The target is a thioredoxin family protein from Bacillales.

Target sequence: MKVEVITSGIEGCPSCKRSVELVKSVLREFSDTEFGEINALEEIDRIQDLGFVSAGAVVIDGKVEFSSTPKEKALRKKLEKLRIRI

Starting minibinder: GGAYYDISYDKDTKTLIVEKSSDSKSKKEVLEELKKSGIAKALIKILEKLIKKYPKYRDRIRVRVEKRGNIWKVLVLAPDGIILYAFEVEVPQ

Structure prediction before any mutation:
Amino acid sequence: MKVEVITSGIEGCPSCKRSVELVKSVLREFSDTEFGEINALEEIDRIQDLGFVSAGAVVIDGKVEFSSTPKEKALRKKLEKLRIRI
Amino acid sequence: GGAYYDISYDKDTKTLIVEKSSDSKSKKEVLEELKKSGIAKALIKILEKLIKKYPKYRDRIRVRVEKRGNIWKVLVLAPDGIILYAFEVEVPQ
């Protein structure tokens, strides 16, 4: 399961920092997970395919699961649900 | 309560041109805010990639920036109004 945070490529993005820290922290509790970042300024084609997103959005296995910075409880619940699938 | 700015891009000089501002700020003030926030550099990177992907649009790609507090929404538009790229970011003050 690959969990990616969309980042702005702009220095000091608070939503980027919050989401990256949150996702990294929560993923320590889940096995067989990989963390990544999608830089919105570098991956133009991917941002076009994902549609409108805010910096801090969370993408899981190629799908936008949170269109902006998630709350911790919601992120845990989503990851538990997706992990049970396999 | 927010503001919007219409922006064009001169690919030959790699400069952003503020065409319209919905608030009381001058075009010069808007441009300086875009530079200070990092939005200007980000827009130029996005525009260079999109012009390469859509060479038929050249200088006719347009940008709408919407600002509400410290939240910036960027829309990059084809000449016919189709959204080529959209992104929202919080920028520290």

Every structure and every effect on binding described here is a computed prediction, not a measurement.

## Variant 1

Binder K45 grazes target L41, and binder K49 rests against target I44. Binder E90 touches target P14, hydrogen-bonds to S15 and forms a salt bridge with R18. Relative to the starting design, is K45->Y/K49->L/E90->Y predicted to bind more tightly or more loosely?

Far more loosely. No reliable bound arrangement emerges, so contacts cannot show which replacement is responsible.

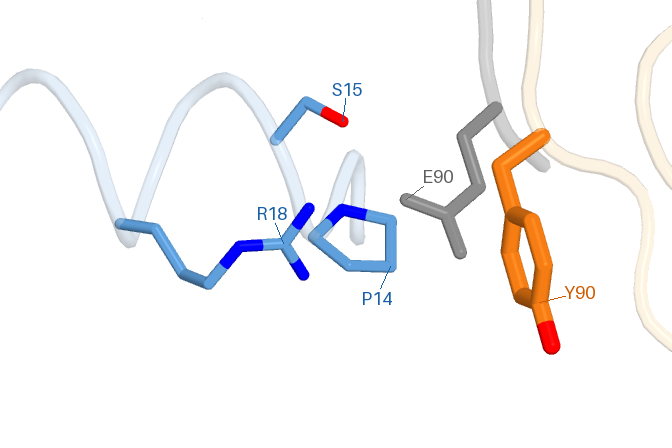
E90->Y overlaid on the earlier pose, with the old side chain gray, the new one orange and target P14, S15 and R18 blue. Dashes in these pictures mark polar contacts in a single prediction; some don't hold up in repeat predictions, and the text doesn't count them.

## Variant 2

Binder Y54 and the backbone of L84 hydrogen-bond to target Q48. Binder Y85 bonds to the target's A40 backbone and touches I44 and I47. What is the predicted verdict on Y54->F/L84->I/Y85->F?

Strongly detrimental. The binder shifts, and all three positions trade hydrogen bonds for packing alone. Those bonds may help hold it in register.

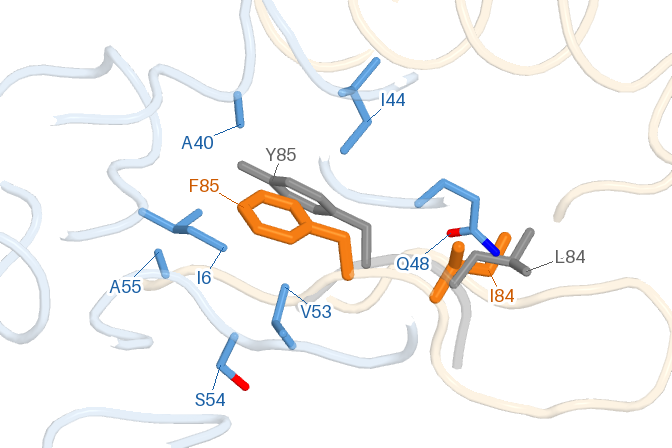
Y85->F/L84->I near target A40, I44 and Q48, with the old binder overlaid on the new pose.

## Variant 3

Binder K53 pairs with target D45 and, like binder L84, hydrogen-bonds to target Q48. Binder F87 nestles among target I6, S8, A40 and V53 to A55. Does K53->D/L84->Y/F87->W compromise predicted binding?

Yes, severely, leaving no dependable pose. Repulsion from target D45 and crowding by tryptophan are plausible but untested causes.

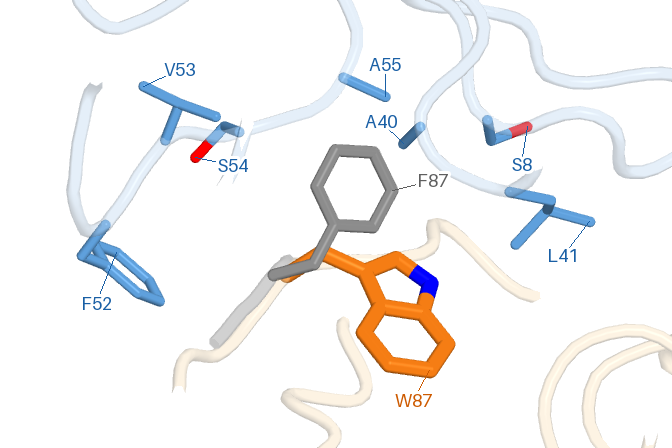
F87->W overlaid on the earlier pose, near target S8, A40 and V53.

## Variant 4

Binder I46 lies against target L41 and I44, while binder Y85 bonds to the target's A40 backbone. Would I46->V/Y85->F be expected to lose grip?

Yes, its predicted grip loosens greatly. The pose shifts, binder V46 meets target I10 and L41, and binder K53 loses its bonds to target D45 and Q48. Both variants with Y85->F shift, which implicates the missing hydroxyl without isolating it.

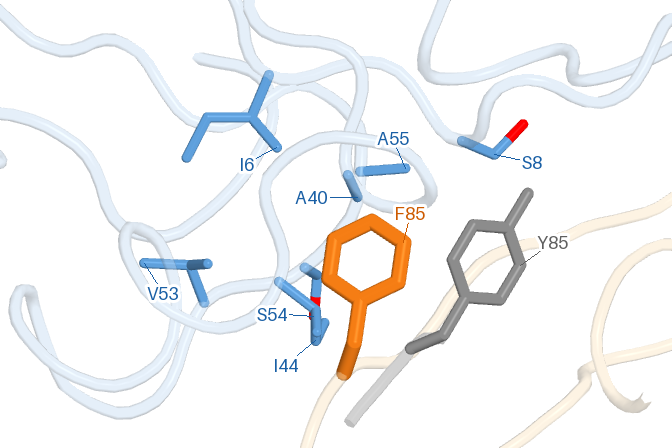
Y85->F near target I6, A40 and V53, with the old binder overlaid on the new pose.

## Variant 5

Binder A86 touches target F52, and binder P92 meets target G12 and P14. Is predicted binding gained or reduced with A86->G/P92->A?

Gained, and this becomes the current lead. Binder G86 only skims the target, and A92 still meets target P14. Binder L75 now reaches target F52, binder V89 reaches target C13, and binder E90 adds a bond to the target's S15 backbone. Smaller, more flexible residues may let the strand settle better.

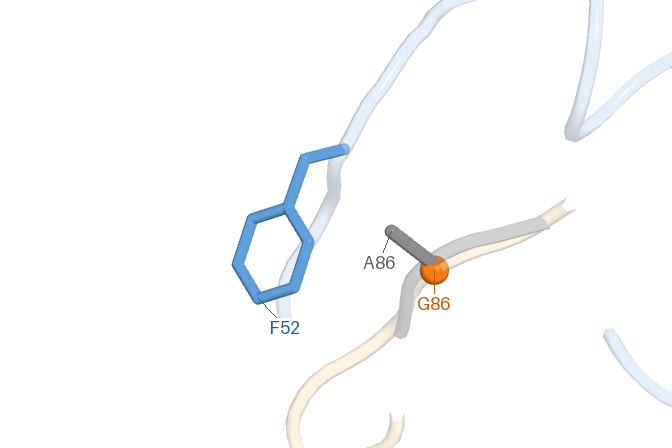
A86->G beside target F52.

## Variant 6

Binder I51 has no consistent target contact. Binder E88 pairs backbones with target V53 and A55 and bonds to S54, while binder E90 engages target P14, S15 and R18. Is I51->V/E88->Q/E90->D modelled as tighter or looser than the current lead?

Tighter, so all three replacements are carried forward. Binder Q88 keeps the backbone pairing but loses the bond to target S54. Binder D90 holds target S15 without the R18 salt bridge, and binder F87 regains target I6. The shorter acid may fit better, though the credit cannot be divided.

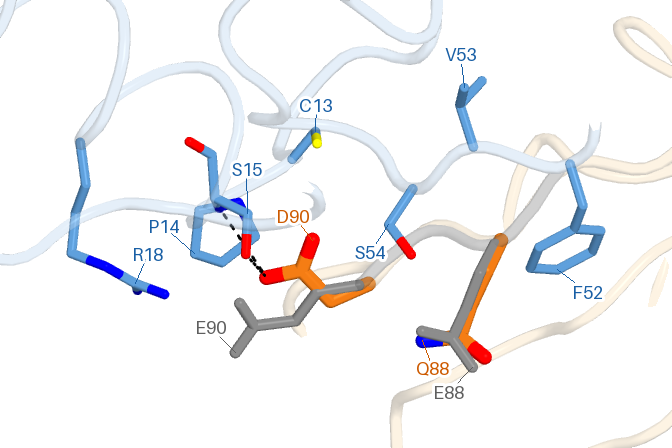
E90->D/E88->Q near target S15, R18, V53 and S54.

## Variant 7

Binder K73 leans on target F52, and binder F87 occupies the hollow around target I6, A40 and V53. What is the computed verdict on K73->S/F87->Y?

Detrimental. Binder S73 hardly reaches target F52. Binder Y87 bonds to the target's S8 backbone but gives up I6 and V53 to A55. Either loss of packing could be responsible.

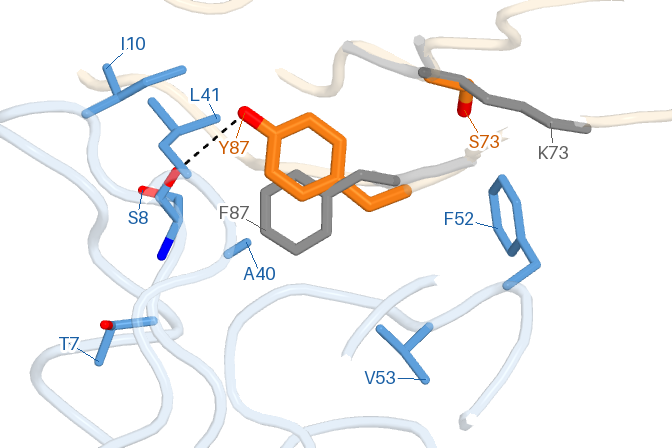
F87->Y/K73->S near target S8, A40 and F52.

## Variant 8

Binder I83 makes no lasting contact, F87 fills the hollow, and D90 holds target S15. Does I83->T/F87->Y/D90->E compromise binding?

No, predicted binding is about the same, and the current lead stays. Binder Y87 bonds to target S8 and retains V53, while binder E90 holds target S15 and restores the R18 salt bridge. Tyrosine is tolerable here, suggesting that K73->S hurt the previous variant, unless the other replacements compensate in this one.

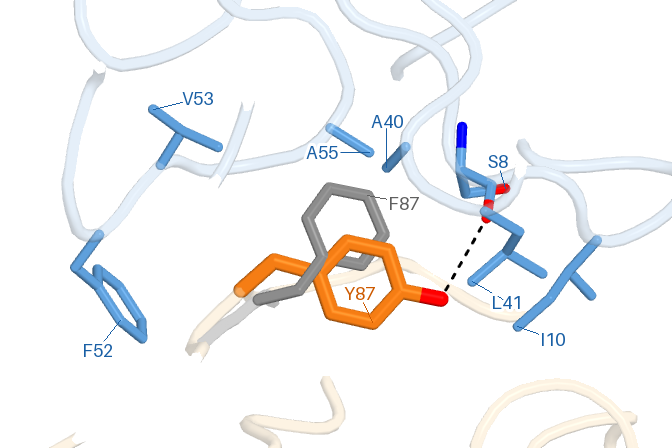
F87->Y among target S8, A40 and V53.

## Variant 9

Binder A42 touches target I10 and L41, binder Q88 pairs with target V53 and A55, and binder D90 bonds to target S15. Would A42->V/Q88->R/D90->Y lose grip?

Yes, its modelled grip loosens sharply. The binder sits in a different pose, without the hydrogen bonds at positions 88 and 90, and its Y90 merely rests on target P14. Losing those anchors probably matters.

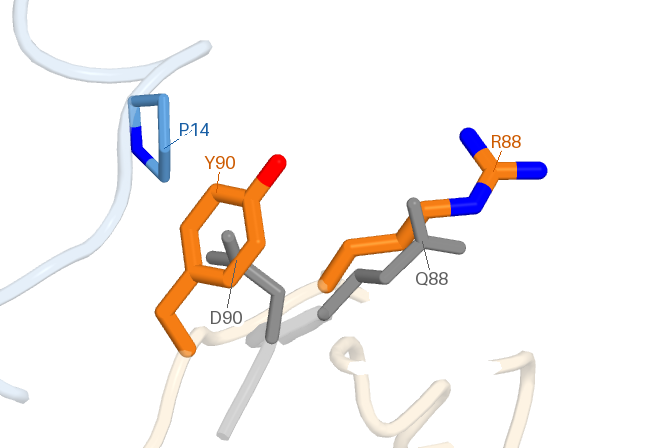
D90->Y/Q88->R near target P14, with the old binder overlaid on the new pose.

## Variant 10

Binder Q88 runs along target F52 to A55, and binder D90 bonds to both the side chain and backbone of target S15. Is predicted binding gained or reduced with Q88->E/D90->Q?

Reduced. Binder E88 keeps its pairing and adds a bond to target S54, but binder Q90 only touches target P14. The lost bonds to target S15 are the likelier cause, as a carboxylate accepts hydrogen bonds more strongly than an amide.

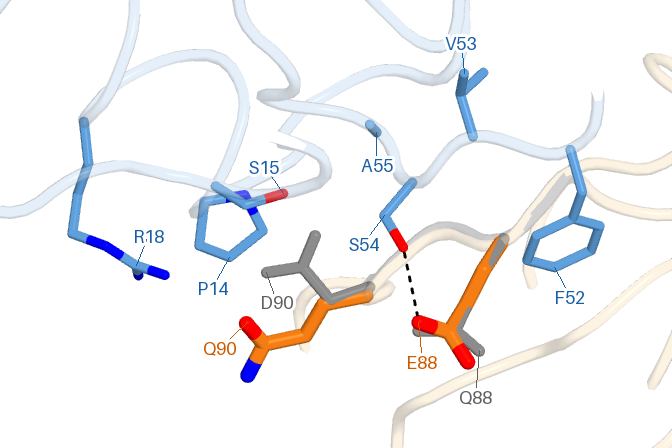
Q88->E/D90->Q near target P14, S15 and S54.

## Variant 11

Binder A42 meets target I10 and L41, binder Y54 bonds to target Q48, and binder G86 skims target F52 and its neighbours. Is A42->V/Y54->K/G86->A predicted to be tighter or looser?

Much looser. Binder V42 keeps the same partners, but K54 loses target Q48. Binder A86 touches target F52 while binder L75 lets go of it. The lost bond and altered packing may both contribute.

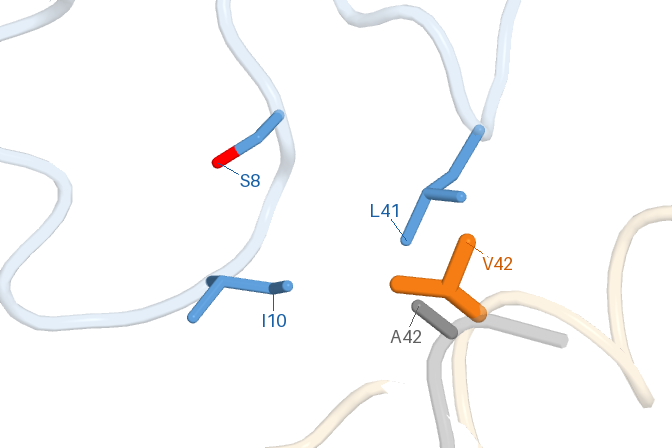
A42->V near target S8, I10 and L41.

## Variant 12

Binder K45 grazes target L41, binder L50 touches target I44, and binder L75 meets target F52. How do the predictions judge K45->R/L50->P/L75->F?

Detrimental. Binder F75 keeps target F52, and binder P50 makes a backbone bond to target Q48. However, binder positions 46 and 50 lose target I44, and binder K53 loses its salt bridge. Proline probably distorts this helix.

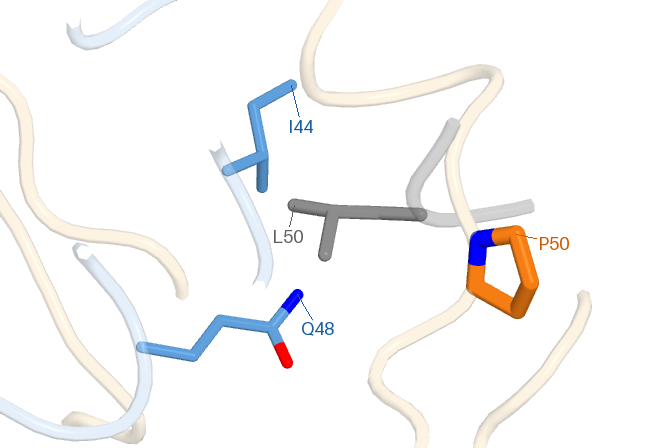
L50->P beside target I44 and Q48.

## Variant 13

Binder K73 touches target F52, binder D90 holds target S15, and binder V91 brushes target I10, G12 and P14. Does K73->R/D90->S/V91->M compromise computed binding?

Yes. Binder R73 retains target F52 and binder M91 settles against target I10, but binder S90 makes no bonds to target S15. This again suggests that an acid suits the position.

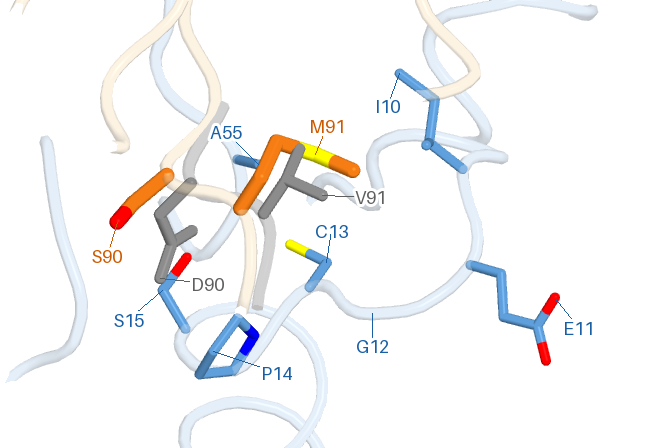
D90->S/V91->M near target I10, P14 and S15.

## Variant 14

Binder F87 fills the hollow, Q88 pairs with the target backbone, and V89 touches target S8, I10, C13 and A55. Would F87->R/Q88->K/V89->L lose grip?

Yes, its predicted grip weakens drastically, and no trustworthy pose remains. Placing a charge in a largely nonpolar hollow is a likely cost, though there are no contacts to confirm it.

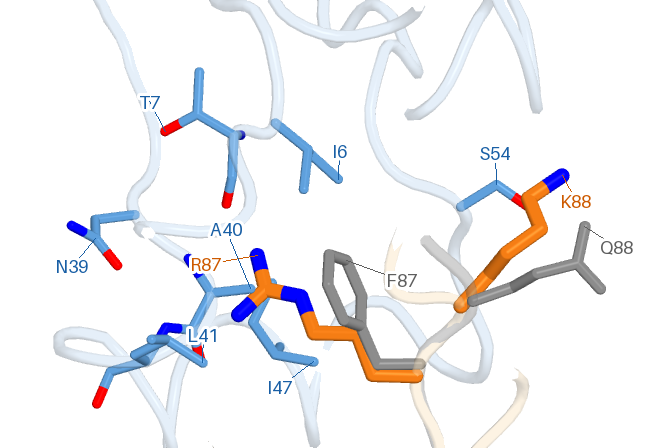
F87->R/Q88->K overlaid on the earlier pose, near target I6, A40 and S54.

## Variant 15

Binder Y85 bonds to target A40 and lies against I44 and I47, while binder F87 reaches target I6. Is modelled binding gained or reduced with Y85->R/F87->L?

Greatly reduced. Binder R85 bonds to the backbones of target A40, E43 and I44, and binder L87 stays in the hollow but misses target I6. Extra hydrogen bonds apparently cannot make up for the two aromatic rings.

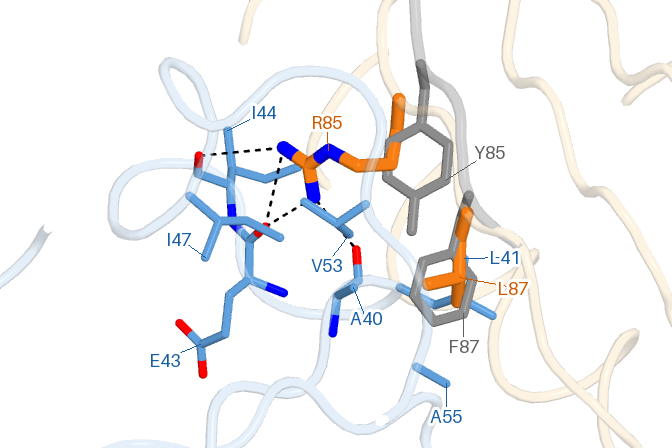
F87->L/Y85->R near target A40, E43, I44 and V53.

## Variant 16

Binder K49 touches target I44 and forms a salt bridge with E42. Binder F87 fills the hollow, and binder A92 meets target G12 and P14. Is K49->R/F87->W/A92->W expected to bind more tightly or more loosely?

More loosely. Binder W92 preserves its position's contacts, but R49 loses target E42, and binder W87 exchanges the hollow for target I10. Tryptophan seems too bulky for the hollow.

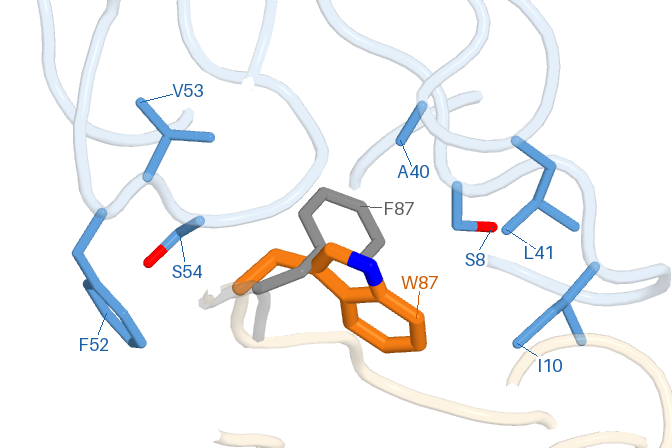
F87->W near target S8, I10, A40 and V53.

## Variant 17

Binder A42 touches target I10 and L41, and the backbone of binder L84 bonds to target Q48. What is the predicted verdict on A42->L/L84->H?

About neutral, so the current lead stays. Binder H84 keeps the backbone bond. Binder L42 adds target A40, while binder I46 loses target L41 and I44, so gains and losses may cancel.

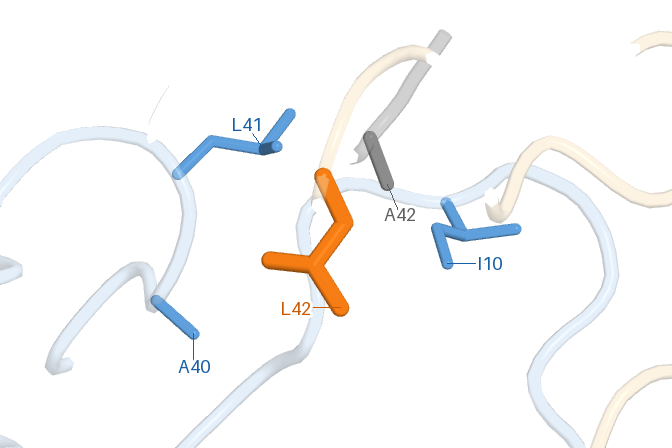
A42->L among target I10, A40 and L41.

## What the predictions favor

The overall best is variant 6, which carries I51->V/A86->G/E88->Q/E90->D/P92->A relative to the start.

Final sequence: GGAYYDISYDKDTKTLIVEKSSDSKSKKEVLEELKKSGIAKALIKILEKLVKKYPKYRDRIRVRVEKRGNIWKVLVLAPDGIILYGFQVDVAQ

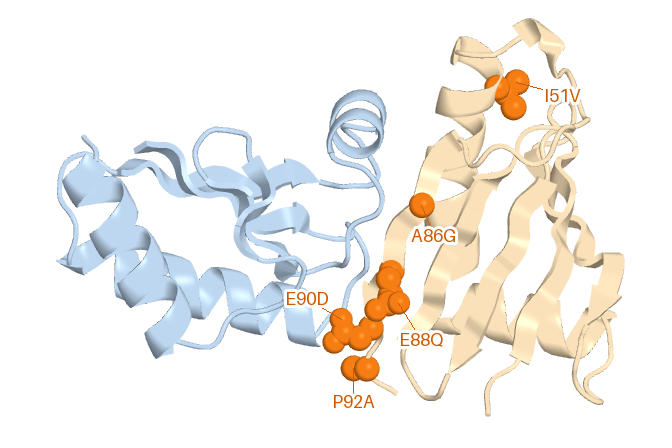
The final complex, with the target pale blue, the binder pale orange and side chains that differ from the start as orange spheres.

The predictions favor a binder strand whose position 88, glutamine or glutamate, pairs backbones with target V53 and A55. Along it, they favor tyrosine at 85 to bond with target A40, phenylalanine at 87 to fill the hollow (tyrosine can be tolerated), and an acid at 90 to hold target S15. Small residues at binder positions 86 and 92 do well together.

Support appears to come from binder K73 and L75 against target F52, a nonpolar helix face against target L41 and I44, and binder K53 and Y54 bonding to the target's D45 and Q48 patch.

The predictions argue against removing the binder's tyrosine hydroxyls at 54 and 85, putting tryptophan or arginine at 87, losing the acid at 90, or placing proline in the contact helix. Every variant combines replacements, so these preferences for single positions remain inferences.